The target was the ATP synthase epsilon chain from unclassified Eubacteriales.

Target sequence: MSDKKIRLQISTPDRDFYNGDVDMVVVKSVTGEMGILPHHLALATILDVGILKIKNENVEKQAVLNGGFMEIKNSVVSILTDSAEWPEEIDLERAKQAKERAEERLKMKDADIDFDRAEFALKKAINRIKNLENK

Starting binder sequence: SLEAFIELLVRISMEIPYQFFEELHAIEDRGEDPEEVERERRELFRAFDRIVGSLVDALEERLEEEEEEEEE

Folding the sequences together gives this model.
Amino acid sequence: MSDKKIRLQISTPDRDFYNGDVDMVVVKSVTGEMGILPHHLALATILDVGILKIKNENVEKQAVLNGGFMEIKNSVVSILTDSAEWPEEIDLERAKQAKERAEERLKMKDADIDFDRAEFALKKAINRIKNLENK
Amino acid sequence: SLEAFIELLVRISMEIPYQFFEELHAIEDRGEDPEEVERERRELFRAFDRIVGSLVDALEERLEEEEEEEEE
Repeated sequence: MSDKKIRLQISTPDRDFYNGDVDMVVVKSVTGEMGILPHHLALATILDVGILKIKNENVEKQAVLNGGFMEIKNSVVSILTDSAEWPEEIDLERAKQAKERAEERLKMKDADIDFDRAEFALKKAINRIKNLENK
Repeated sequence: SLEAFIELLVRISMEIPYQFFEELHAIEDRGEDPEEVERERRELFRAFDRIVGSLVDALEERLEEEEEEEEE
């Protein structure tokens, strides 16, 4: 019986990013950071820009999770995201360039829609850079 | 797989508006200032719209890339 474990399944449109049994998952939801243990109540929510932490047998892995959906049901955690990256997959120079482009857009006084997209892009770029610094 | 991704996306996207209602009710039940509750409601809605839009955009781009690759 694996009722002390969570089955974590993370998918992007491009690949199956993760599939395995783990002790704990930490994600950033739009309402705050959540720690998920076995037997967590069923819920579905939206994930914010943040760092995914996977804790298994005293080992912690971290990855970028830049938005998405999450469902918790029967100790299965299913995450859908357009952007999941391990630290070794992050291109630091591209992340820095994306950060600079977003910062330039935020200085411009244009339509509100452009500011919302630029702010989100900035959050994603900063999150990628931070993931590399934290390991 | 892409098919499993789409099936889960559809199912979860039907559940999320209900979960947002639950969170908004919790905010209101805390007895906070009405203007602050309205601000939090707007921020939650903007976050939902932004993330849903980003995820849908990424999916559409992936589907378009697959069609182009198959035609080549």

All structures and changes in binding described here were computed, not measured.

## Design 1

In the binder's first helix, Ile12 was changed to Phe and Gln19 to Val. Ile12 had rested against target Phe69, Glu71 and Leu80, and Gln19 against Ala44. Predicted affinity was higher, and this became the parent sequence. Phe12 additionally reached target Ser78, and Val19 reached Phe69. Either may have helped cover this largely nonpolar surface.

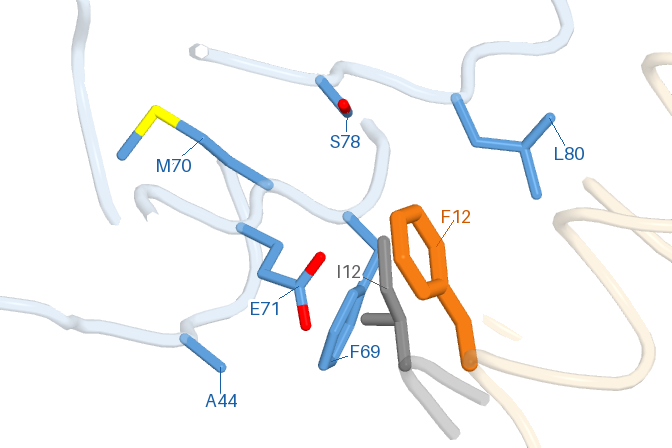
Ile12 to Phe, with the old side chain gray, the new one orange, and target residues including Phe69 and Leu80 blue. In every panel, a dashed line is a polar contact in that particular model; the description keeps to bonds found in a majority of the models.

## Design 2

The substitutions were Phe12 to Glu, Val19 to Leu, Glu23 to His and Ser54 to Val. The first two positions shared target Phe69, Glu23 grazed Thr31 and Thr45, and Ser54 hydrogen-bonded to Asp82. The calculation disfavored the set and gave no reliable binding arrangement. Placing Glu12 beside nonpolar residues and the target's negative Glu71 was a plausible cause.

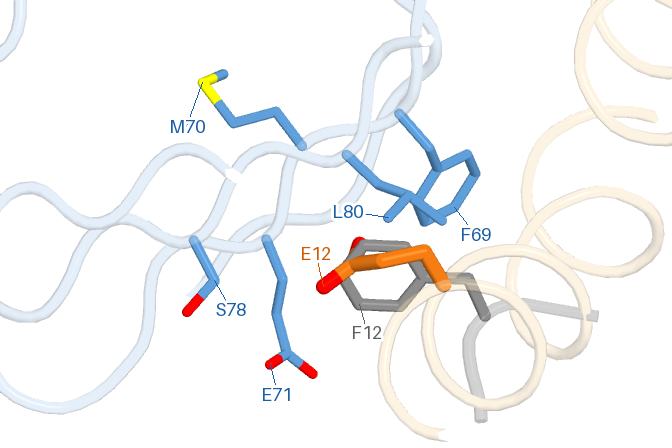
Phe12 to Glu, overlaid on the parent's pose near target Phe69, Glu71 and Leu80.

## Design 3

Val19 to His was paired with Ile51 to Met in the second helix. Val19 had touched target Ala44 and Phe69, while Ile51 lay over Gly67, Gly68 and Phe120. Predicted binding was weaker. Met51 gained target Ile46 and Phe69 but left Phe120, and His19 only brushed Ala44. Those losses may have outweighed the gains.

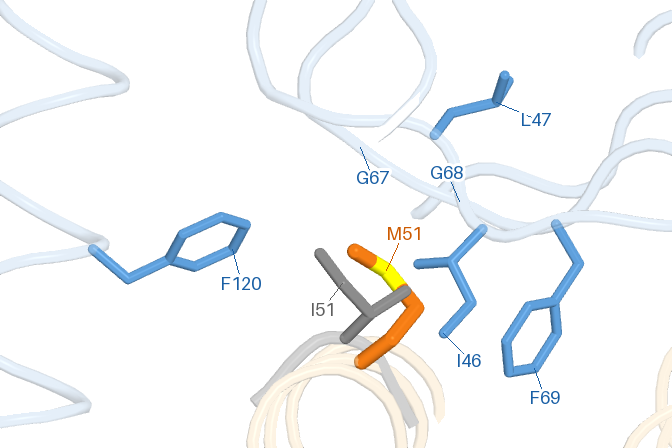
Ile51 to Met, near target Ile46, Gly68, Phe69 and Phe120.

## Design 4

Ile51 to Met came next with Ser54 to Phe, replacing the residue over the target's glycines and the hydrogen-bond partner of its Asp82. The pair underperformed in silico. Met51 contacted target Ile46, Gly68 and Phe69, while Phe54 lay against Asp82 and Phe120. Exchanging a hydrogen bond for a ring beside a carboxylate may have been costly in this arrangement.

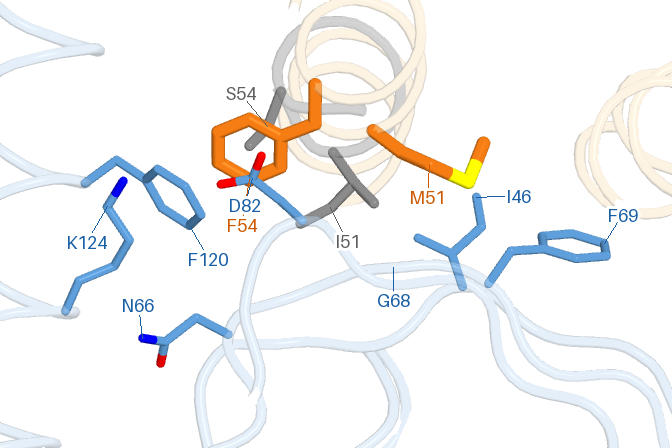
Ile51 to Met and Ser54 to Phe, near target Phe69, Asp82 and Phe120.

## Design 5

This design combined Arg11 to His, Glu15 to Ala, Val19 to His and Val52 to His. Arg11 had formed a salt bridge with target Glu71, and Glu15 sat near that same acid. Val19 touched target Ala44 and Phe69; Val52 had no steady partner.

The modelled interaction got stronger, making this the parent sequence. His11 hydrogen-bonded to target Glu71, His19 met Leu43 and Ala44, and His52 skimmed Phe69. Ala15 made no lasting contact, but removing the acid plausibly relieved charge repulsion. No substitution was tested alone.

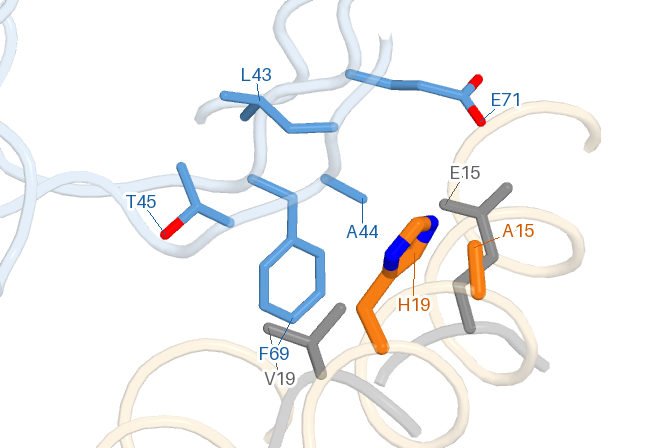
Val19 to His and Glu15 to Ala, near target Leu43, Ala44 and Glu71.

## Design 6

Leu8, which leaned on target Leu80, was changed to Met, and Arg50, which leaned on Phe120, to Glu. Predicted affinity was far lower, with no dependable placement of the binder. The charge reversal may have been responsible, since target Asp116 and Glu119 lay near Phe120, although Met8 could also have contributed.

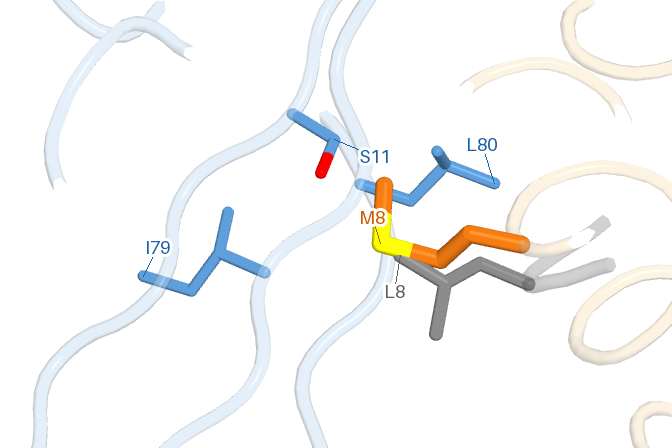
Leu8 to Met, overlaid on the parent's pose near target Ser11 and Leu80.

## Design 7

The substitutions were Phe5 to Tyr and Leu55 to Lys. Phe5 had covered target Thr12, Pro13 and Leu80, and Leu55 had nestled among Phe69, Leu80, Thr81 and Asp82. The calculation strongly disfavored the pair and left the pose uncertain. Both added polar groups around target Leu80, and burying lysine's charge was probably especially expensive.

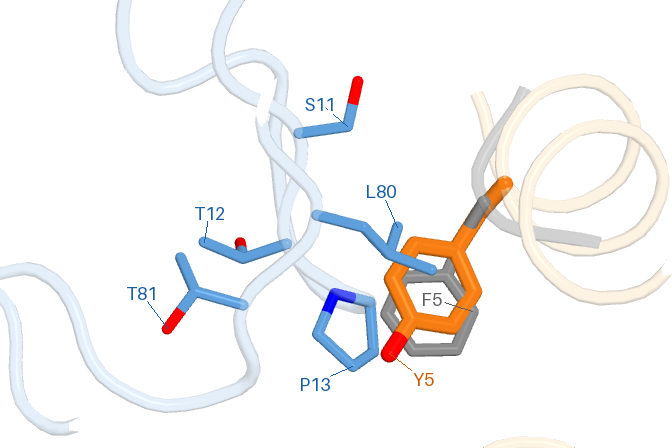
Phe5 to Tyr, overlaid on the parent's pose near target Pro13 and Leu80.

## Design 8

Phe12 to Arg, Ile16 to Val, His52 to Leu and Ser54 to His came together. The first three original residues all touched target Phe69, His52 only lightly, while Ser54 hydrogen-bonded to Asp82. Predicted binding was much weaker, and no convincing complex emerged. A charge at position 12 and a shorter side chain at 16 may have undermined the nonpolar core.

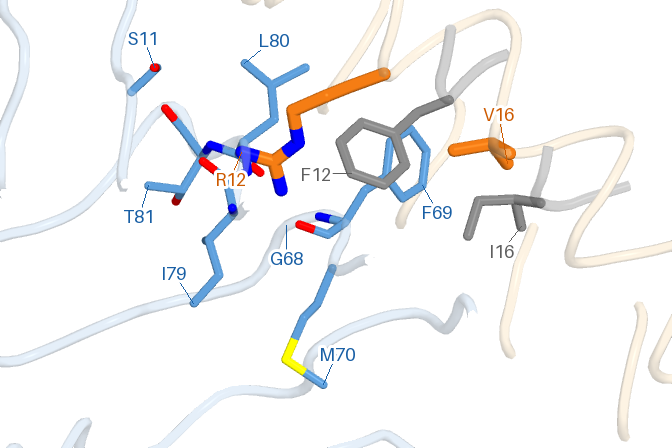
Phe12 to Arg and Ile16 to Val, overlaid on the parent's pose near target Phe69 and Leu80.

## Design 9

Ile27 was changed to Lys and Glu65 to Arg; neither had steadily touched the target. This design outperformed in silico and became the parent sequence. Lys27 still had no partner, but Arg65 formed a salt bridge with target Asp14. Charge pairing at the edge of the interface was the likelier explanation.

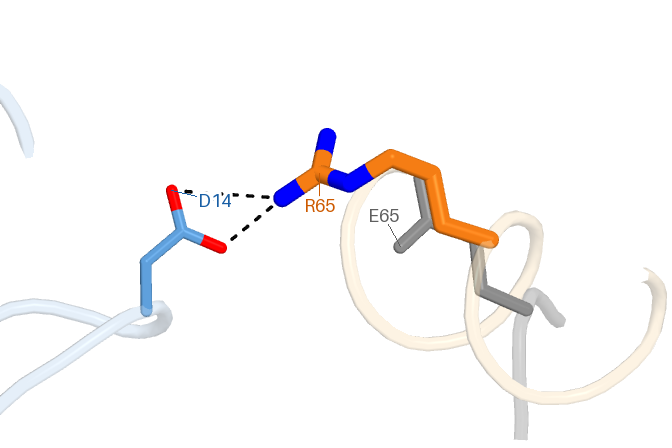
Glu65 to Arg, beside target Asp14.

## Design 10

Phe48 to Leu and Arg50 to Lys altered residues resting on target Phe69 and Phe120, respectively. The modelled interaction got weaker. Both replacements kept those partners, although binder His19 lost target Leu43. Perhaps the flat phenyl and guanidinium groups suited the target's rings better, but the contacts did not settle this.

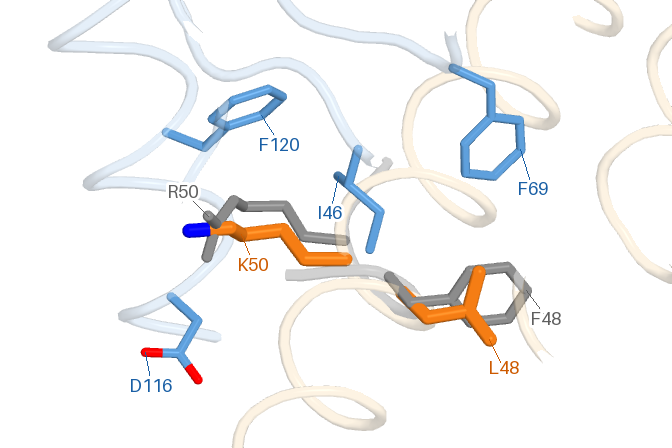
Phe48 to Leu and Arg50 to Lys, near target Phe69 and Phe120.

## Design 11

His11 to Arg and His19 to Gln restored two starting residues. His11 had hydrogen-bonded to target Glu71, while His19 touched Leu43 and hydrogen-bonded to the Ala44 backbone. Predicted affinity was essentially unchanged, so the parent sequence stayed. Arg11 formed a salt bridge with target Glu71, and Gln19 reproduced the histidine's contacts, suggesting that either polar pair could serve.

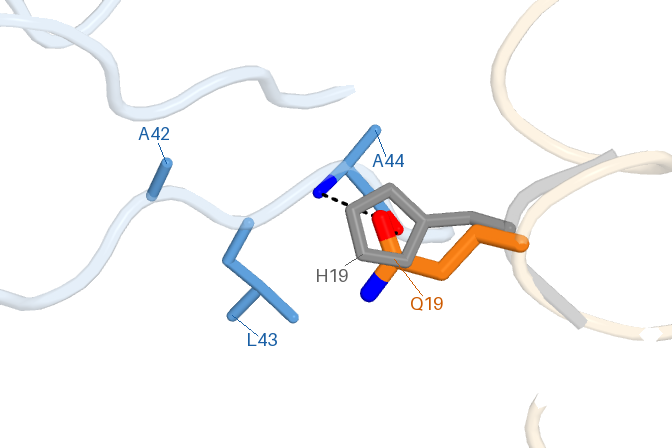
His19 to Gln, near target Leu43 and Ala44.

## Design 12

Ile16 was changed to Thr and Ala58 to Tyr. Ile16 had spanned target Ala44, Thr45, Ile46 and Phe69, and Ala58 had sat against Asp82. The design underperformed severely in silico. Thr16 lost target Ala44 and Phe69, while Tyr58 moved toward Pro13 and hydrogen-bonded to Asp14. That peripheral bond apparently could not offset poorer central packing or the added bulk.

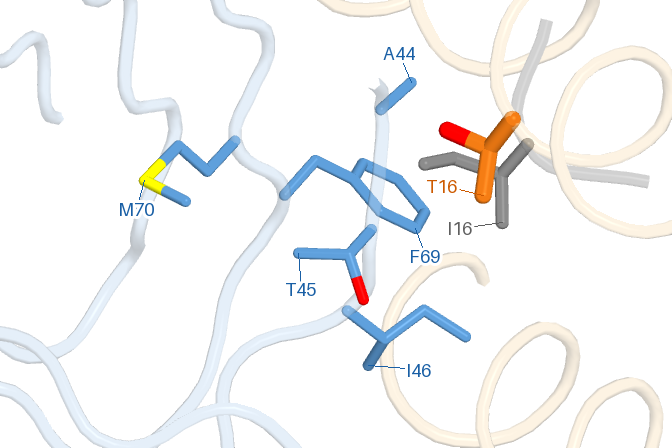
Ile16 to Thr, near target Ala44, Ile46 and Phe69.

## Design 13

The substitutions were Phe12 to Met, Leu44 to Val, Arg46 to Tyr and Phe48 to His. Both phenylalanines had contacted target Phe69, while Leu44 grazed Ile46 and Arg46 grazed Asp116. Predicted binding was weaker. Met12 kept most partners but lost target Met70, Tyr46 made no steady contact, and Val44 and His48 kept their predecessors' neighbors. Less snug nonpolar packing around target Phe69 was one possible reason.

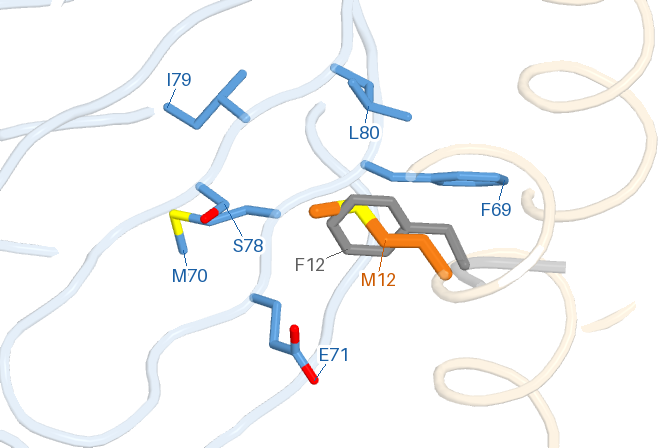
Phe12 to Met, near target Phe69, Met70 and Leu80.

## Design 14

Ala58, next to target Asp82, was changed to Trp, and Leu59, in slight contact with Pro13, to Glu. The modelled interaction got much weaker. Trp58 spread across target Pro13, Asp14 and Asp82, Glu59 found no partner, and binder Arg62 lost its salt bridge to Asp14. The large ring may have crowded out that arginine, while Glu59 added negative charge near an acidic loop.

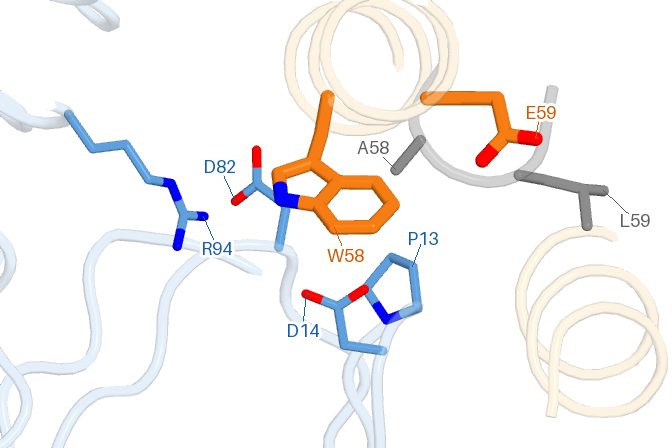
Ala58 to Trp and Leu59 to Glu, near target Pro13, Asp14 and Asp82.

## Design 15

Phe12 to Tyr accompanied Leu44 to Ile. Phe12 had lain among target Phe69, Met70, Glu71, Ser78 and Leu80; Leu44 only brushed Ile46. The calculation showed no clear preference, and the parent sequence was kept. Tyr12 retained most of the packing and hydrogen-bonded to target Ser78 and the Glu71 backbone, while Ile44 remained marginal. The new bonds may simply have repaid the cost of removing water from the hydroxyl.

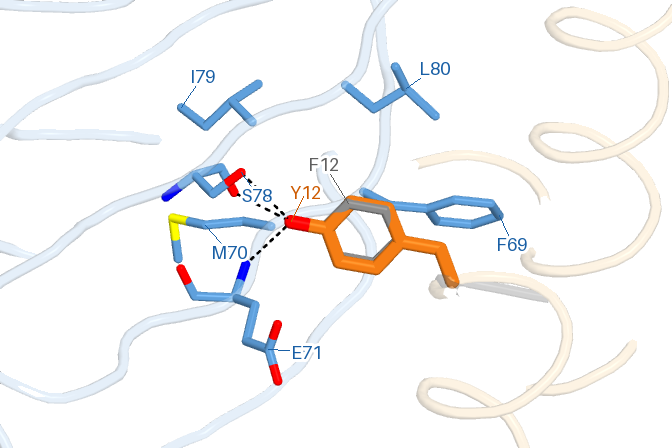
Phe12 to Tyr, near target Phe69, Glu71 and Ser78.

## Design 16

Ile51 to Met and Ser54 to Phe were tried again, now with the substitutions from designs 5 and 9 present. Ile51 had touched target Ile46, Gly68, Phe69 and Phe120, and Ser54 still hydrogen-bonded to Asp82. Predicted affinity was far higher, and this became the parent sequence.

Met51 covered target Ile46, Gly67, Gly68 and Phe69. Phe54 now lay against the target helix at Asp116, Arg117 and Phe120, rather than against Asp82 as in design 4. Binder Arg50 also gained salt bridges to Asp116 and Glu119. This fuller engagement of the helix probably explained the reversal, showing how a substitution's effect can depend on the surrounding sequence.

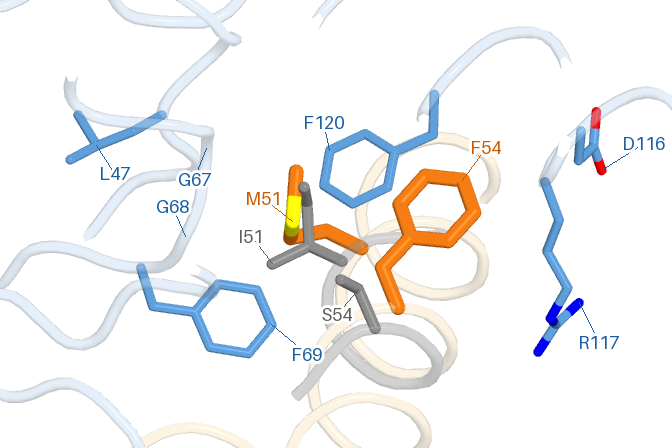
Ile51 to Met and Ser54 to Phe, near target Gly68, Phe69, Arg117 and Phe120.

## Design 17

This design carried Met51 to Leu, Phe54 to Val, Ala58 to Ile and Arg62 to Phe. Met51 had covered the target's glycines, Phe54 its helix and Ala58 its Asp82, while Arg62 bonded to Asp14 and the Pro13 backbone. The calculation strongly disfavored the set and could not place the binder reliably. Losing the ring and the salt bridge probably both mattered, though their effects were not separated.

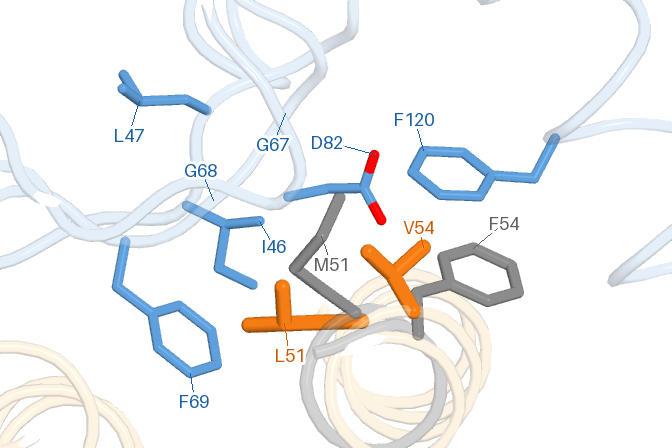
Met51 to Leu and Phe54 to Val, overlaid on the parent's pose near target Phe69 and Phe120.

## Design 18

Leu8 was changed to Tyr and Leu55 to Ala. Leu8 had touched target Leu80, and Leu55 had filled the space by Gly68, Phe69, Thr81 and Asp82. Predicted binding was far weaker, without a trustworthy pose. Alanine may have left a cavity, and tyrosine may have been a poor fit against target Leu80.

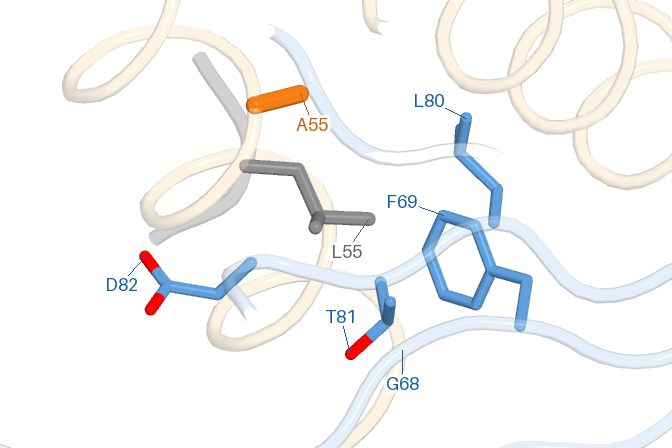
Leu55 to Ala, overlaid on the parent's pose near target Phe69, Thr81 and Asp82.

## Design 19

The binder substitutions were Glu7 to Arg, Phe20 to Leu, Glu71 to Arg and Glu72 to Gln. Only Phe20 had steadily touched the target, at Ile46. The design outperformed in silico and became the parent sequence. Leu20 barely reached target Ile46, binder Ile16 regained that contact, and the other new residues had no steady partners. The contacts explained little, though reduced negative charge may have suited the acidic binding site.

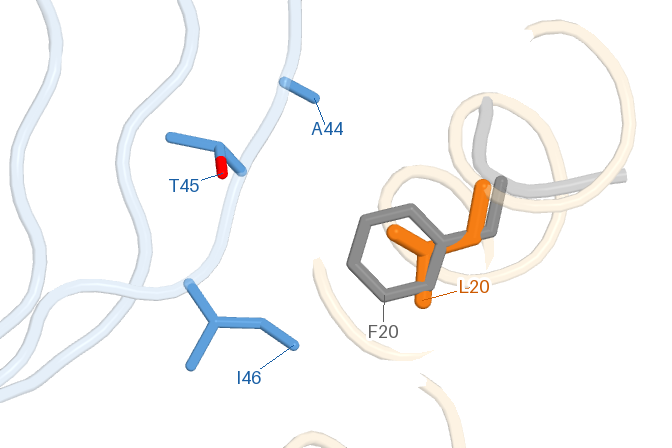
Phe20 to Leu, near target Ala44, Thr45 and Ile46.

## What the predictions favored

Design 19 was the best overall, with much stronger predicted binding than the starting binder.

Final binder sequence: SLEAFIRLLVHFSMAIPYHLFEELHAKEDRGEDPEEVERERRELFRAFDRMHGFLVDALEERLEREEEEERQ

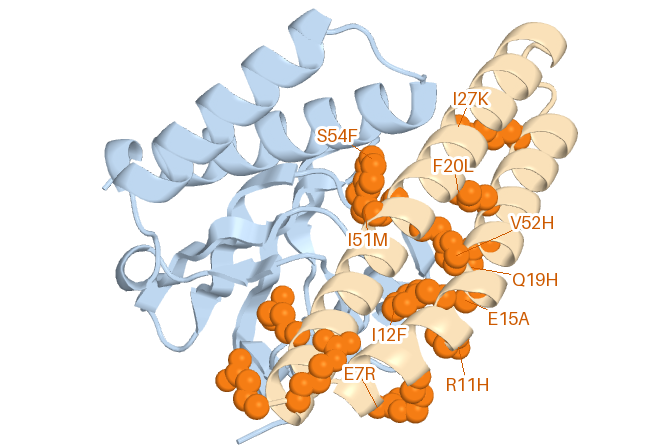
The final complex, with the target pale blue, the binder pale orange, and side chains that differ from the start as orange spheres.

The predictions favored a nonpolar core over target Ile46, Phe69 and Leu80, supplied by binder Phe5, Leu8, Phe12, Ile16, Phe48, Met51 and Leu55. Position 12 suited an aromatic ring, either Phe or Tyr. Met51 and Phe54 paid off together in the background where Phe54 met target Asp116, Arg117 and Phe120.

Around that core, the favored binder offered arginines to the target's acids: positions 46 and 50 toward Asp116, with 50 also reaching Glu119, and 62 and 65 toward Asp14. Positions 11 and 19 accepted polar hydrogen-bonding residues, and position 58 stayed small.

The calculations argued against charges at binder positions 12 and 55, smaller side chains at 16 and 55, bulk at 58, and acids at 15, 50 or 59. Because substitutions always came in groups, these single-position preferences remained inferences.